# Shaping a nanobody against a PD-(D/E)XK domain protein

The target is a PD-(D/E)XK endonuclease-like domain-containing protein from Rhodobacterales.

Target sequence: MQKFSAHFDYETAARARGHRHIAGVDEVGRGPLAGPVTAAAVTRSLPDWTFRPAPLLPREVVALSPSDLGGAKSLPGEPPSPDAAVRARGTALHLLLERLPSLDRADWQGQAAALIPDPVLAADVLAEARAVLDDPTLGFLFAPDTLAEVAVTGLWLGRPVTGSIDRLIVTPDRVLIVDYKSNAVIPPDPASVPEGILRQLGAYAQVLGQIYPDRRIETAVLWTRAPWFMSLPPGIVRGALSRATIPRATIP

Starting nanobody, numbered sequentially along its chain: EVQLVESGGGLVQPGGSLTLSCAASGFTFSDSAMAWYRQAPGKKRELVAGIFRNGYKNYADSVKGRFTISRDNAKNSVYLQMNSLRAEDTAVYYCAARSNSADGFGGGDGYWGQGTLVTVSS

This is the structural model for those sequences.
Amino acid sequence: MQKFSAHFDYETAARARGHRHIAGVDEVGRGPLAGPVTAAAVTRSLPDWTFRPAPLLPREVVALSPSDLGGAKSLPGEPPSPDAAVRARGTALHLLLERLPSLDRADWQGQAAALIPDPVLAADVLAEARAVLDDPTLGFLFAPDTLAEVAVTGLWLGRPVTGSIDRLIVTPDRVLIVDYKSNAVIPPDPASVPEGILRQLGAYAQVLGQIYPDRRIETAVLWTRAPWFMSLPPGIVRGALSRATIPRATIP
Amino acid sequence: EVQLVESGGGLVQPGGSLTLSCAASGFTFSDSAMAWYRQAPGKKRELVAGIFRNGYKNYADSVKGRFTISRDNAKNSVYLQMNSLRAEDTAVYYCAARSNSADGFGGGDGYWGQGTLVTVSS
Repeated sequence: MQKFSAHFDYETAARARGHRHIAGVDEVGRGPLAGPVTAAAVTRSLPDWTFRPAPLLPREVVALSPSDLGGAKSLPGEPPSPDAAVRARGTALHLLLERLPSLDRADWQGQAAALIPDPVLAADVLAEARAVLDDPTLGFLFAPDTLAEVAVTGLWLGRPVTGSIDRLIVTPDRVLIVDYKSNAVIPPDPASVPEGILRQLGAYAQVLGQIYPDRRIETAVLWTRAPWFMSLPPGIVRGALSRATIPRATIP
Repeated sequence: EVQLVESGGGLVQPGGSLTLSCAASGFTFSDSAMAWYRQAPGKKRELVAGIFRNGYKNYADSVKGRFTISRDNAKNSVYLQMNSLRAEDTAVYYCAARSNSADGFGGGDGYWGQGTLVTVSS
């Protein structure tokens, strides 16, 4: 009774209309319960500090994605821009880390093959996913009461922000936001984390702070290649977010 | 008390080799991520090489194939073997460590050594 489900928090665009939250711009369309949700202008009353109630019809402003706030996403030892193969590998890894923890280990290979058609890629990505999921120091991330692929909506500087959090852990006194990164070059120090990653987590922290105003909001990167869990100091992610410039976009 | 003590810096000619060492104490070394950073005068500190607890290594593009990071958990030490040195490798080299927290909801602590100077000059 005390614990309302975090399921309620990430299903705002699901068919369950009572699951919407606080400062979001609700999705107009509907996806599967377990799928990611792109925010749209189906609205609830929002705090009126920066904008008018969003219309139920056309949007006035395109929602920002935390992953698109600029800044580098990799260190200099990586290729300057990830190519399509690198992105596909990262997407495949995220999918396995979303889906495999709820399955028996005996089913992991079959599920990976079903989800990743290229068998060479599937084997490669499954090996990395196993290294993460079998690491005894990371078990807390994948415990049954943790949440995967959580859709969130909120406001930042008067703009709607929508995105999907890879892993979210909610306790009575704090919220931990975890983003998976499959970068080949891993900083061992939060001060060396690429700016674009810091901005992404800063944006998620802002949104989650609006949803859970009475809880400590913490952010971390899981560097999957090591694997290495890296907590980020709040000042670093706030600083990075404050340096972001917001593209102006208006729906005609 | 965490201590990181670098040694092995000095003057070397271009094309030469040098081995840096970092002795660590005051934390569980085998659970840590270790790294070498460098800072040339007037430039930002940059990652040179990192090594994680399971042996995963990464290198800055500018040093790949020339530098090798390694660790010896029995001696609580991390090493940087630097081969084929160039003038642009001249910098103060810093050992860095990240320890882990016990419960996974906190951050691990970061620590820096005092640095050791490497000068590559004819």

Nothing here is measured; every structure and outcome is a computed prediction.

## 1. Positions 52 and 104

This mutant has tyrosine in place of both Phe52 and Gly104. In CDR2, Phe52 rests against target Ile186, Ala226 and Trp228; in CDR3, Gly104 grazes target Phe140, Leu176 and Phe229. Does it bind worse than the starting design, our first template?

Yes, it is predicted to be worse, so the template stays. No reliable pose emerges to show which substitution is responsible.

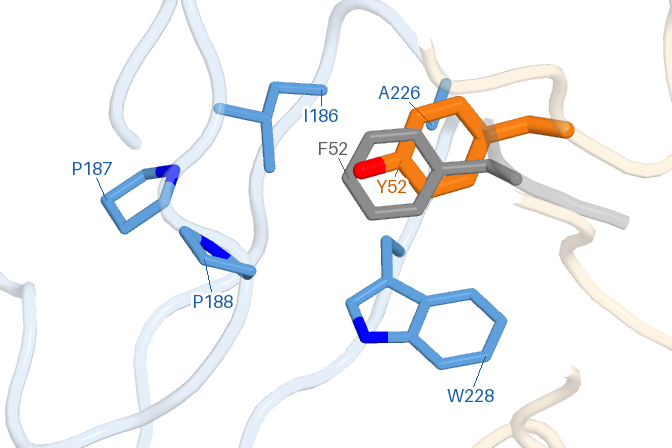
Tyrosine in place of Phe52, with the old side chain gray, the new one orange, and target residues including Ile186, Ala226 and Trp228 blue. Dashes in these pictures mark polar contacts in a single prediction; some don't hold up in repeat predictions, and the text doesn't count them.

## 2. Positions 56 and 107

Tyr56 in CDR2 hydrogen-bonds to the target's Ala184 backbone and lies against its Ile186, Arg225 and Ala226. Gly107 in CDR3 brushes target Ser231. Is alanine in place of Tyr56, with isoleucine in place of Gly107, an improvement?

No, it is a predicted step backward, with no dependable pose. Losing the ring and its hydroxyl could explain this, but so could stiffening CDR3.

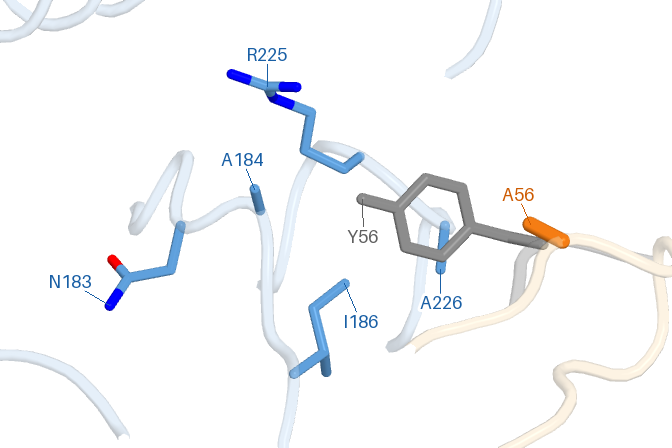
Alanine in place of Tyr56, overlaid on the template's pose near target Ala184, Ile186 and Arg225.

## 3. Positions 58 and 103

Asn58 in CDR2 touches target Val185 and hydrogen-bonds to the target's Ile186 backbone, while Asp103 in CDR3 skims target Arg174. Does aspartate in place of Asn58, with phenylalanine in place of Asp103, damage binding?

It does; predicted binding suffers, and the pose is uncertain. Aspartate lacks asparagine's hydrogen-bond donor, which may matter, although neither substitution is tested alone.

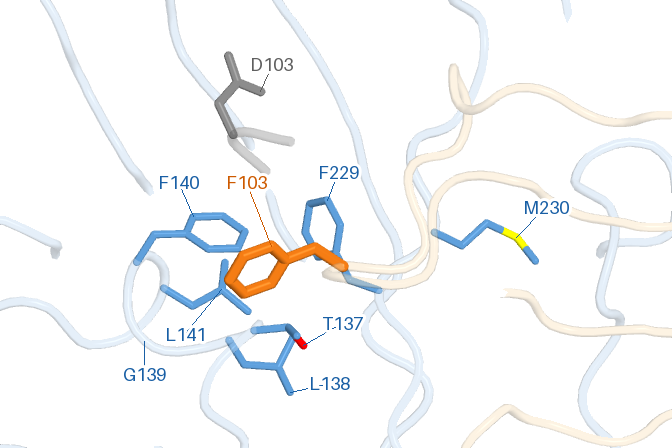
Phenylalanine in place of Asp103, overlaid on the template's pose near target Phe140 and Phe229.

## 4. Positions 56 and 105

Tyr56 holds the target's Ala184 backbone, and Phe105 in CDR3 meets target Ile169, Arg174 and Leu176. What is the verdict on tryptophan in place of Tyr56 and tyrosine in place of Phe105?

Unfavorable: computed binding is weaker. Both positions remain aromatic, but without a trustworthy pose the loss goes unexplained.

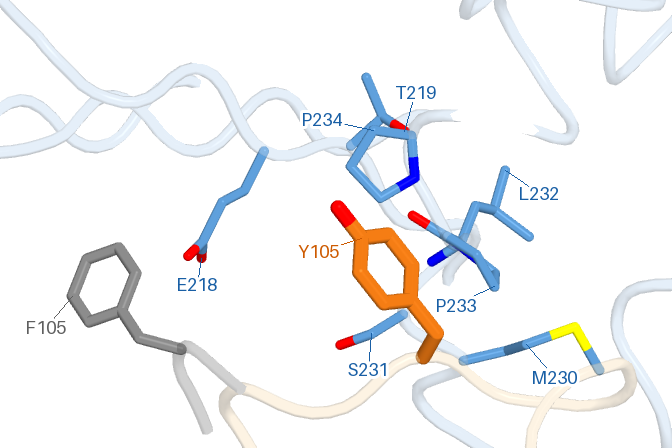
Tyrosine in place of Phe105, overlaid on the template's pose near target Glu218, Met230 and Ser231.

## 5. Positions 32 and 52

Ser32 in CDR1 just reaches target Trp228, which the binder's Phe52 also contacts. Should we keep or toss histidine in place of Ser32 with leucine in place of Phe52?

Toss them; modelled binding worsens, and no convincing pose forms. Leucine may cover this hydrophobic patch less well than a flat ring, though histidine could share the blame.

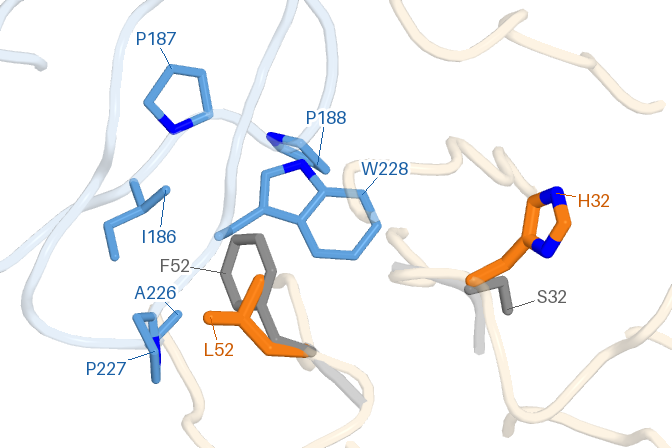
Leucine in place of Phe52 and histidine in place of Ser32, overlaid on the template's pose near target Ile186 and Trp228.

## 6. Positions 100 and 103

In CDR3, Asn100 leans on target Trp228, and Asp103 hardly meets target Arg174. How would glutamine in place of Asn100 and proline in place of Asp103 change the interaction?

They are predicted to strengthen it, and this mutant becomes the template. Gln100 contacts target Trp228 and Phe229 and hydrogen-bonds to target Thr137 and the Phe229 backbone. Pro103 settles on target Phe140, while framework Tyr37 leaves target Pro188. The longer amide probably reaches new partners, and proline may steady the loop.

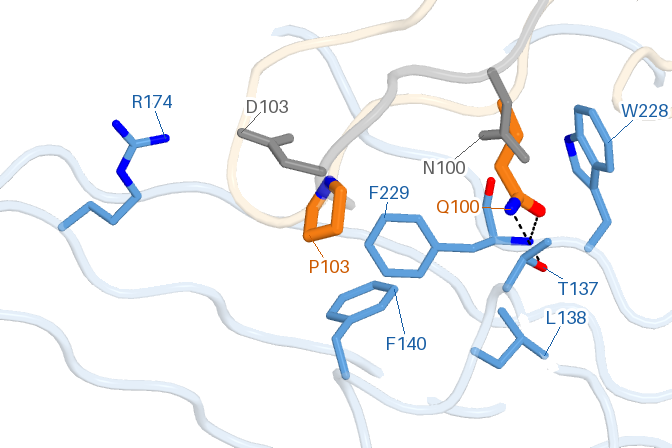
Glutamine in place of Asn100 and proline in place of Asp103, with target Thr137, Phe140, Trp228 and Phe229.

## 7. Positions 53 and 110

Arg53 in CDR2 forms a salt bridge with target Asp135 and a hydrogen bond to target Thr137. Gly110 in CDR3 has no lasting contact. Is binding worse with lysine in place of both?

No, it is predicted to be better, and both lysines join the template. Lys53 keeps the salt bridge but loses the hydrogen bond, while Lys110 pairs with target Asp189. That added charge pair plausibly helps, though the pose also shifts.

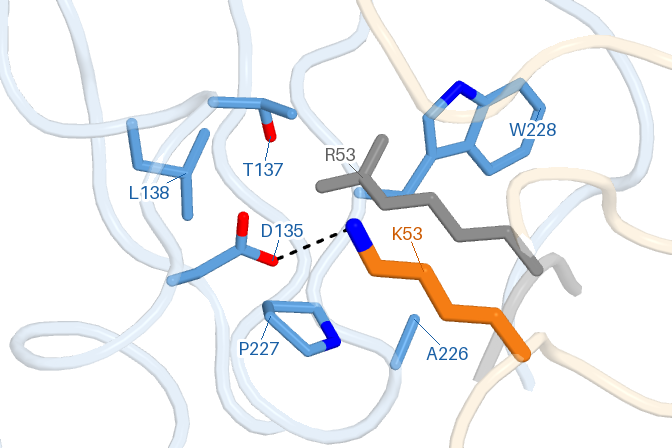
Lysine in place of Arg53, with target Asp135, Thr137 and Trp228.

## 8. Positions 52 and 105

Phe52 still covers target Ile186, Ala226 and Trp228, but Phe105 now lacks a stable partner. Does tyrosine in place of Phe52, with tryptophan in place of Phe105, improve on the template?

No, it is a large predicted step backward. Tyr52 keeps the same neighbors, and Trp105 reaches target Ile169, Arg174, Val175 and Leu176, so the contacts do not explain the loss. Burying tyrosine's hydroxyl is one possible cost.

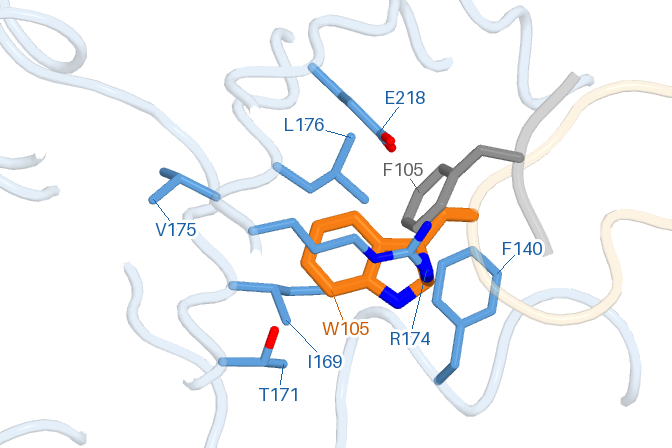
Tryptophan in place of Phe105 near target Ile169, Arg174 and Leu176, with the template overlaid on the mutant's pose.

## 9. Positions 31 and 106

Asp31 in CDR1 grazes target Thr137, and Gly106 in CDR3 brushes target Ser231. Does asparagine in place of both harm binding?

It doesn't; predicted binding improves, giving a new template. Asn31 only skims target Thr137 and Trp228, and Asn106 has no steady partner, so the benefit may be indirect. Elsewhere some contacts disappear, while binder Ala33, Tyr56 and Gln100 regain target Trp228, Ala226 and Thr137, respectively.

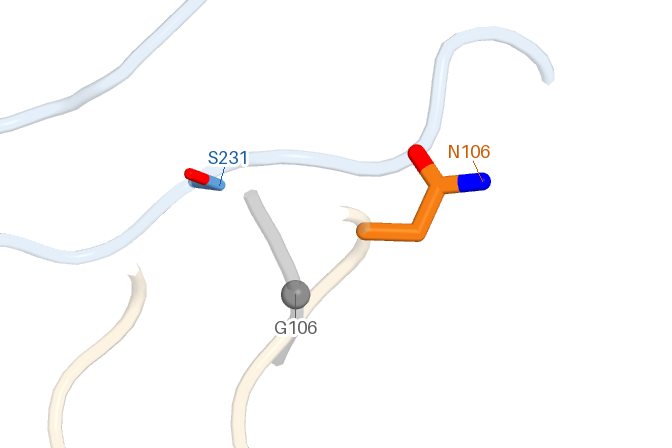
Asparagine in place of Gly106, with target Ser231.

## 10. Position 104

The backbone of Gly104 now hydrogen-bonds to target Glu218. What is the verdict on tyrosine in place of Gly104 alone?

Indifferent: no real change is predicted, and the template stays. Tyr104 loses that bond and scarcely reaches target Arg174, but gains elsewhere, including a hydrogen bond from binder Tyr37 to target Asp189, may compensate. This casts suspicion on Tyr52 in the first mutant, although the template differs.

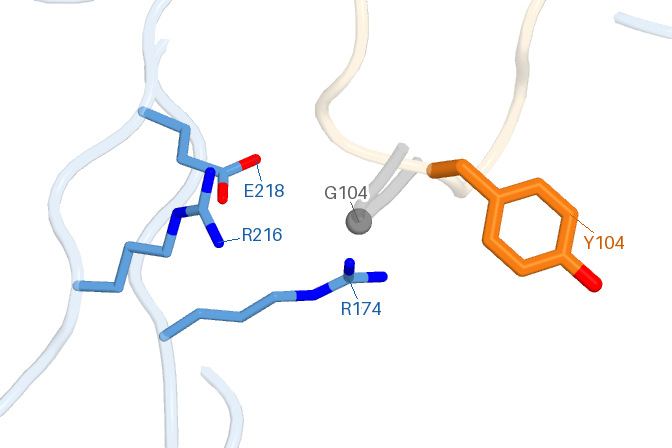
Tyrosine in place of Gly104, with target Arg174, Arg216 and Glu218.

## 11. Position 110

Lys110 forms a salt bridge with target Asp189. Is glycine in place of Lys110 one to keep or toss?

Toss it; computed binding worsens. The bridge vanishes with no other contact changing, which suggests that the charge pair itself contributes.

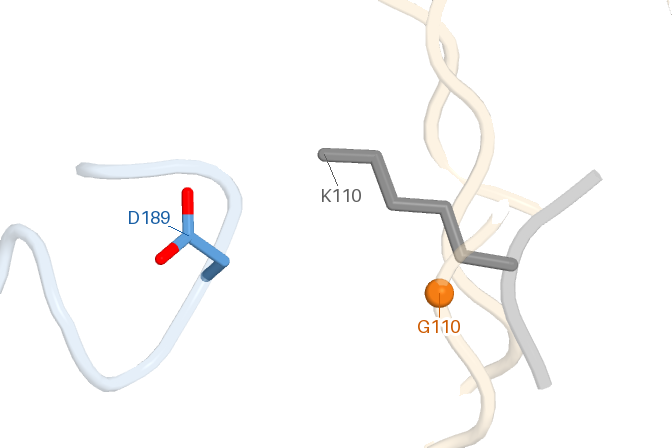
Glycine in place of Lys110, with target Asp189.

## 12. Position 56

Tyr56 bonds to the target's Ala184 backbone and spans its Ile186, Arg225 and Ala226. How would leucine in place of Tyr56 change the interaction?

It is expected to weaken it greatly. Leucine retains target Ile186 and Arg225 but loses Ala226 and the hydrogen bond, and binder Asn58 lets go of target Ala184 and Val185. The site seems to need tyrosine's reach and polar tip as well as hydrophobic bulk.

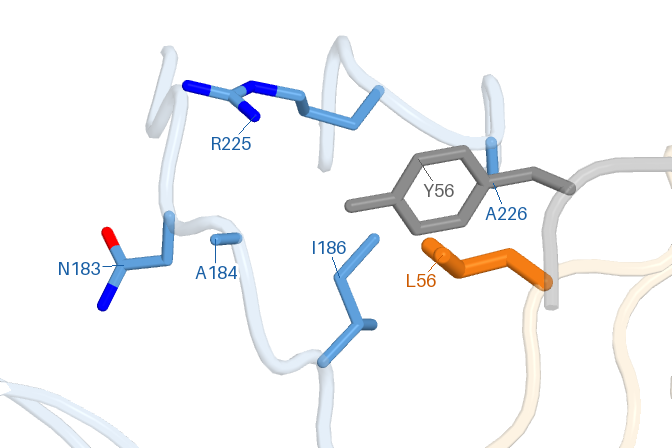
Leucine in place of Tyr56, with target Ala184, Ile186, Arg225 and Ala226.

## 13. Position 103

Pro103 sits against target Phe140. Does asparagine in place of Pro103 damage binding?

It does; predicted binding suffers badly. Asn103 finds no lasting partner, and among other rearrangements, binder Gln100 loses its bond to target Thr137. Proline probably supplies both a nonpolar surface and a loop shape that positions its neighbors.

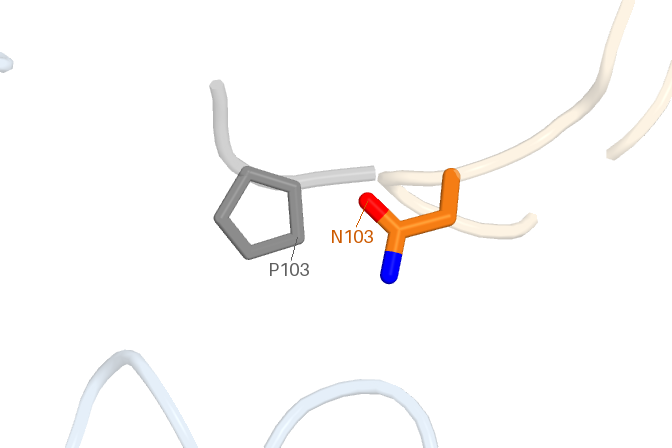
Asparagine in place of Pro103, with the template overlaid on the mutant's pose.

## 14. Position 52

Phe52 nestles against target Ile186, Ala226 and Trp228. Is valine in place of Phe52 an improvement?

No, it is a major predicted setback, with no reliable pose. Valine is probably too short to span the patch. Since the leucine and tyrosine mutants also lose, a plain aromatic ring appears to fit best.

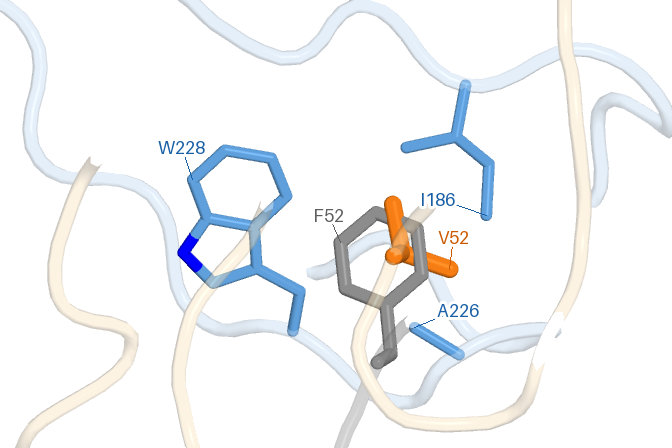
Valine in place of Phe52, with target Ile186, Ala226 and Trp228.

## 15. Position 100

Gln100 lies against target Trp228 and Phe229, bonding to the latter's backbone and to target Thr137. Does isoleucine in place of Gln100 hurt binding?

It does; modelled binding falls sharply, and the pose is unresolved. Isoleucine's branched, nonpolar side chain cannot make those hydrogen bonds, a likely cause.

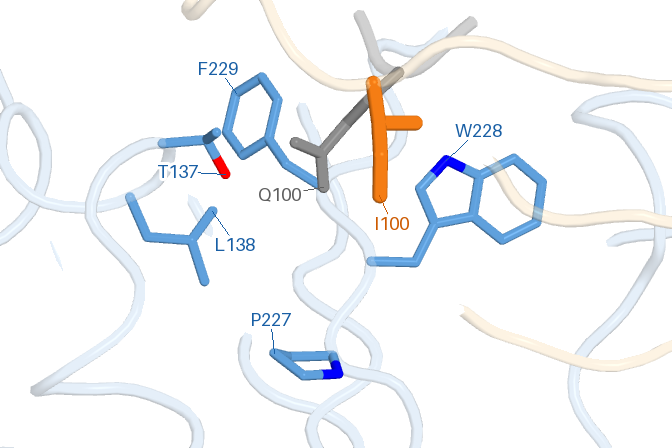
Isoleucine in place of Gln100, with target Thr137, Trp228 and Phe229.

## 16. Positions 33 and 100

Ala33 in CDR1 touches target Trp228, as does Gln100, which also bonds to target Thr137 and Phe229. What is the verdict on isoleucine in place of Ala33 with tryptophan in place of Gln100?

Unfavorable: predicted binding is far weaker, with no credible pose. Losing glutamine's amide might be enough, so the effect of Ile33 remains unknown.

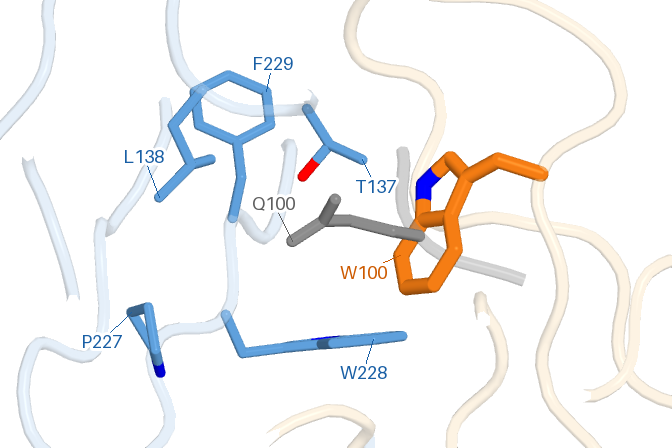
Tryptophan in place of Gln100, overlaid on the template's pose near target Thr137, Trp228 and Phe229.

## 17. Position 33

The methyl group of Ala33 rests on target Trp228. Should we keep or toss phenylalanine in place of Ala33?

Keep it; predicted binding improves greatly, and this mutant becomes the template. Phe33 contacts both target Trp228 and Pro188, while binder Pro103 gains target Leu176. The ring probably fills space that alanine leaves empty.

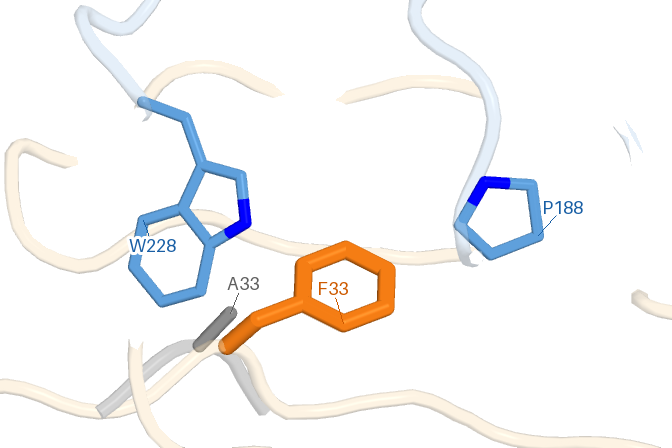
Phenylalanine in place of Ala33, with target Pro188 and Trp228.

## What this target wants

The best design carries Asn31, Phe33, Lys53, Gln100, Pro103, Asn106 and Lys110. It has a confidently modelled interface and is predicted to bind far better than the starting nanobody.

Final sequence: EVQLVESGGGLVQPGGSLTLSCAASGFTFSNSFMAWYRQAPGKKRELVAGIFKNGYKNYADSVKGRFTISRDNAKNSVYLQMNSLRAEDTAVYYCAARSQSAPGFNGGDKYWGQGTLVTVSS

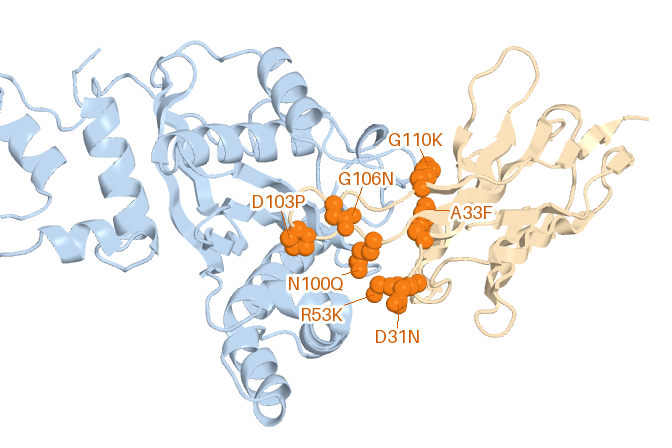
The final complex, with the target pale blue, the binder pale orange, and side chains that differ from the start as orange spheres.

The predictions favor phenylalanine at binder positions 33 and 52, covering the target's hydrophobic surface around Ile186, Pro188 and Trp228. They also favor side chains that hydrogen-bond to the target's backbone: tyrosine at 56, glutamine at 100 and, less certainly, asparagine at 58. Proline at 103 suits target Phe140, while positive charges at 53 and 110 complement target Asp135 and Asp189.

They argue against shrinking the binder's Phe52 or Tyr56, trading Gln100 for a hydrophobic residue, or giving up Pro103 or Lys110. A hydroxyl on the ring at 52 is probably unwelcome too, and extra aromatic bulk at 104 or 105 shows no predicted benefit in the mutants tried.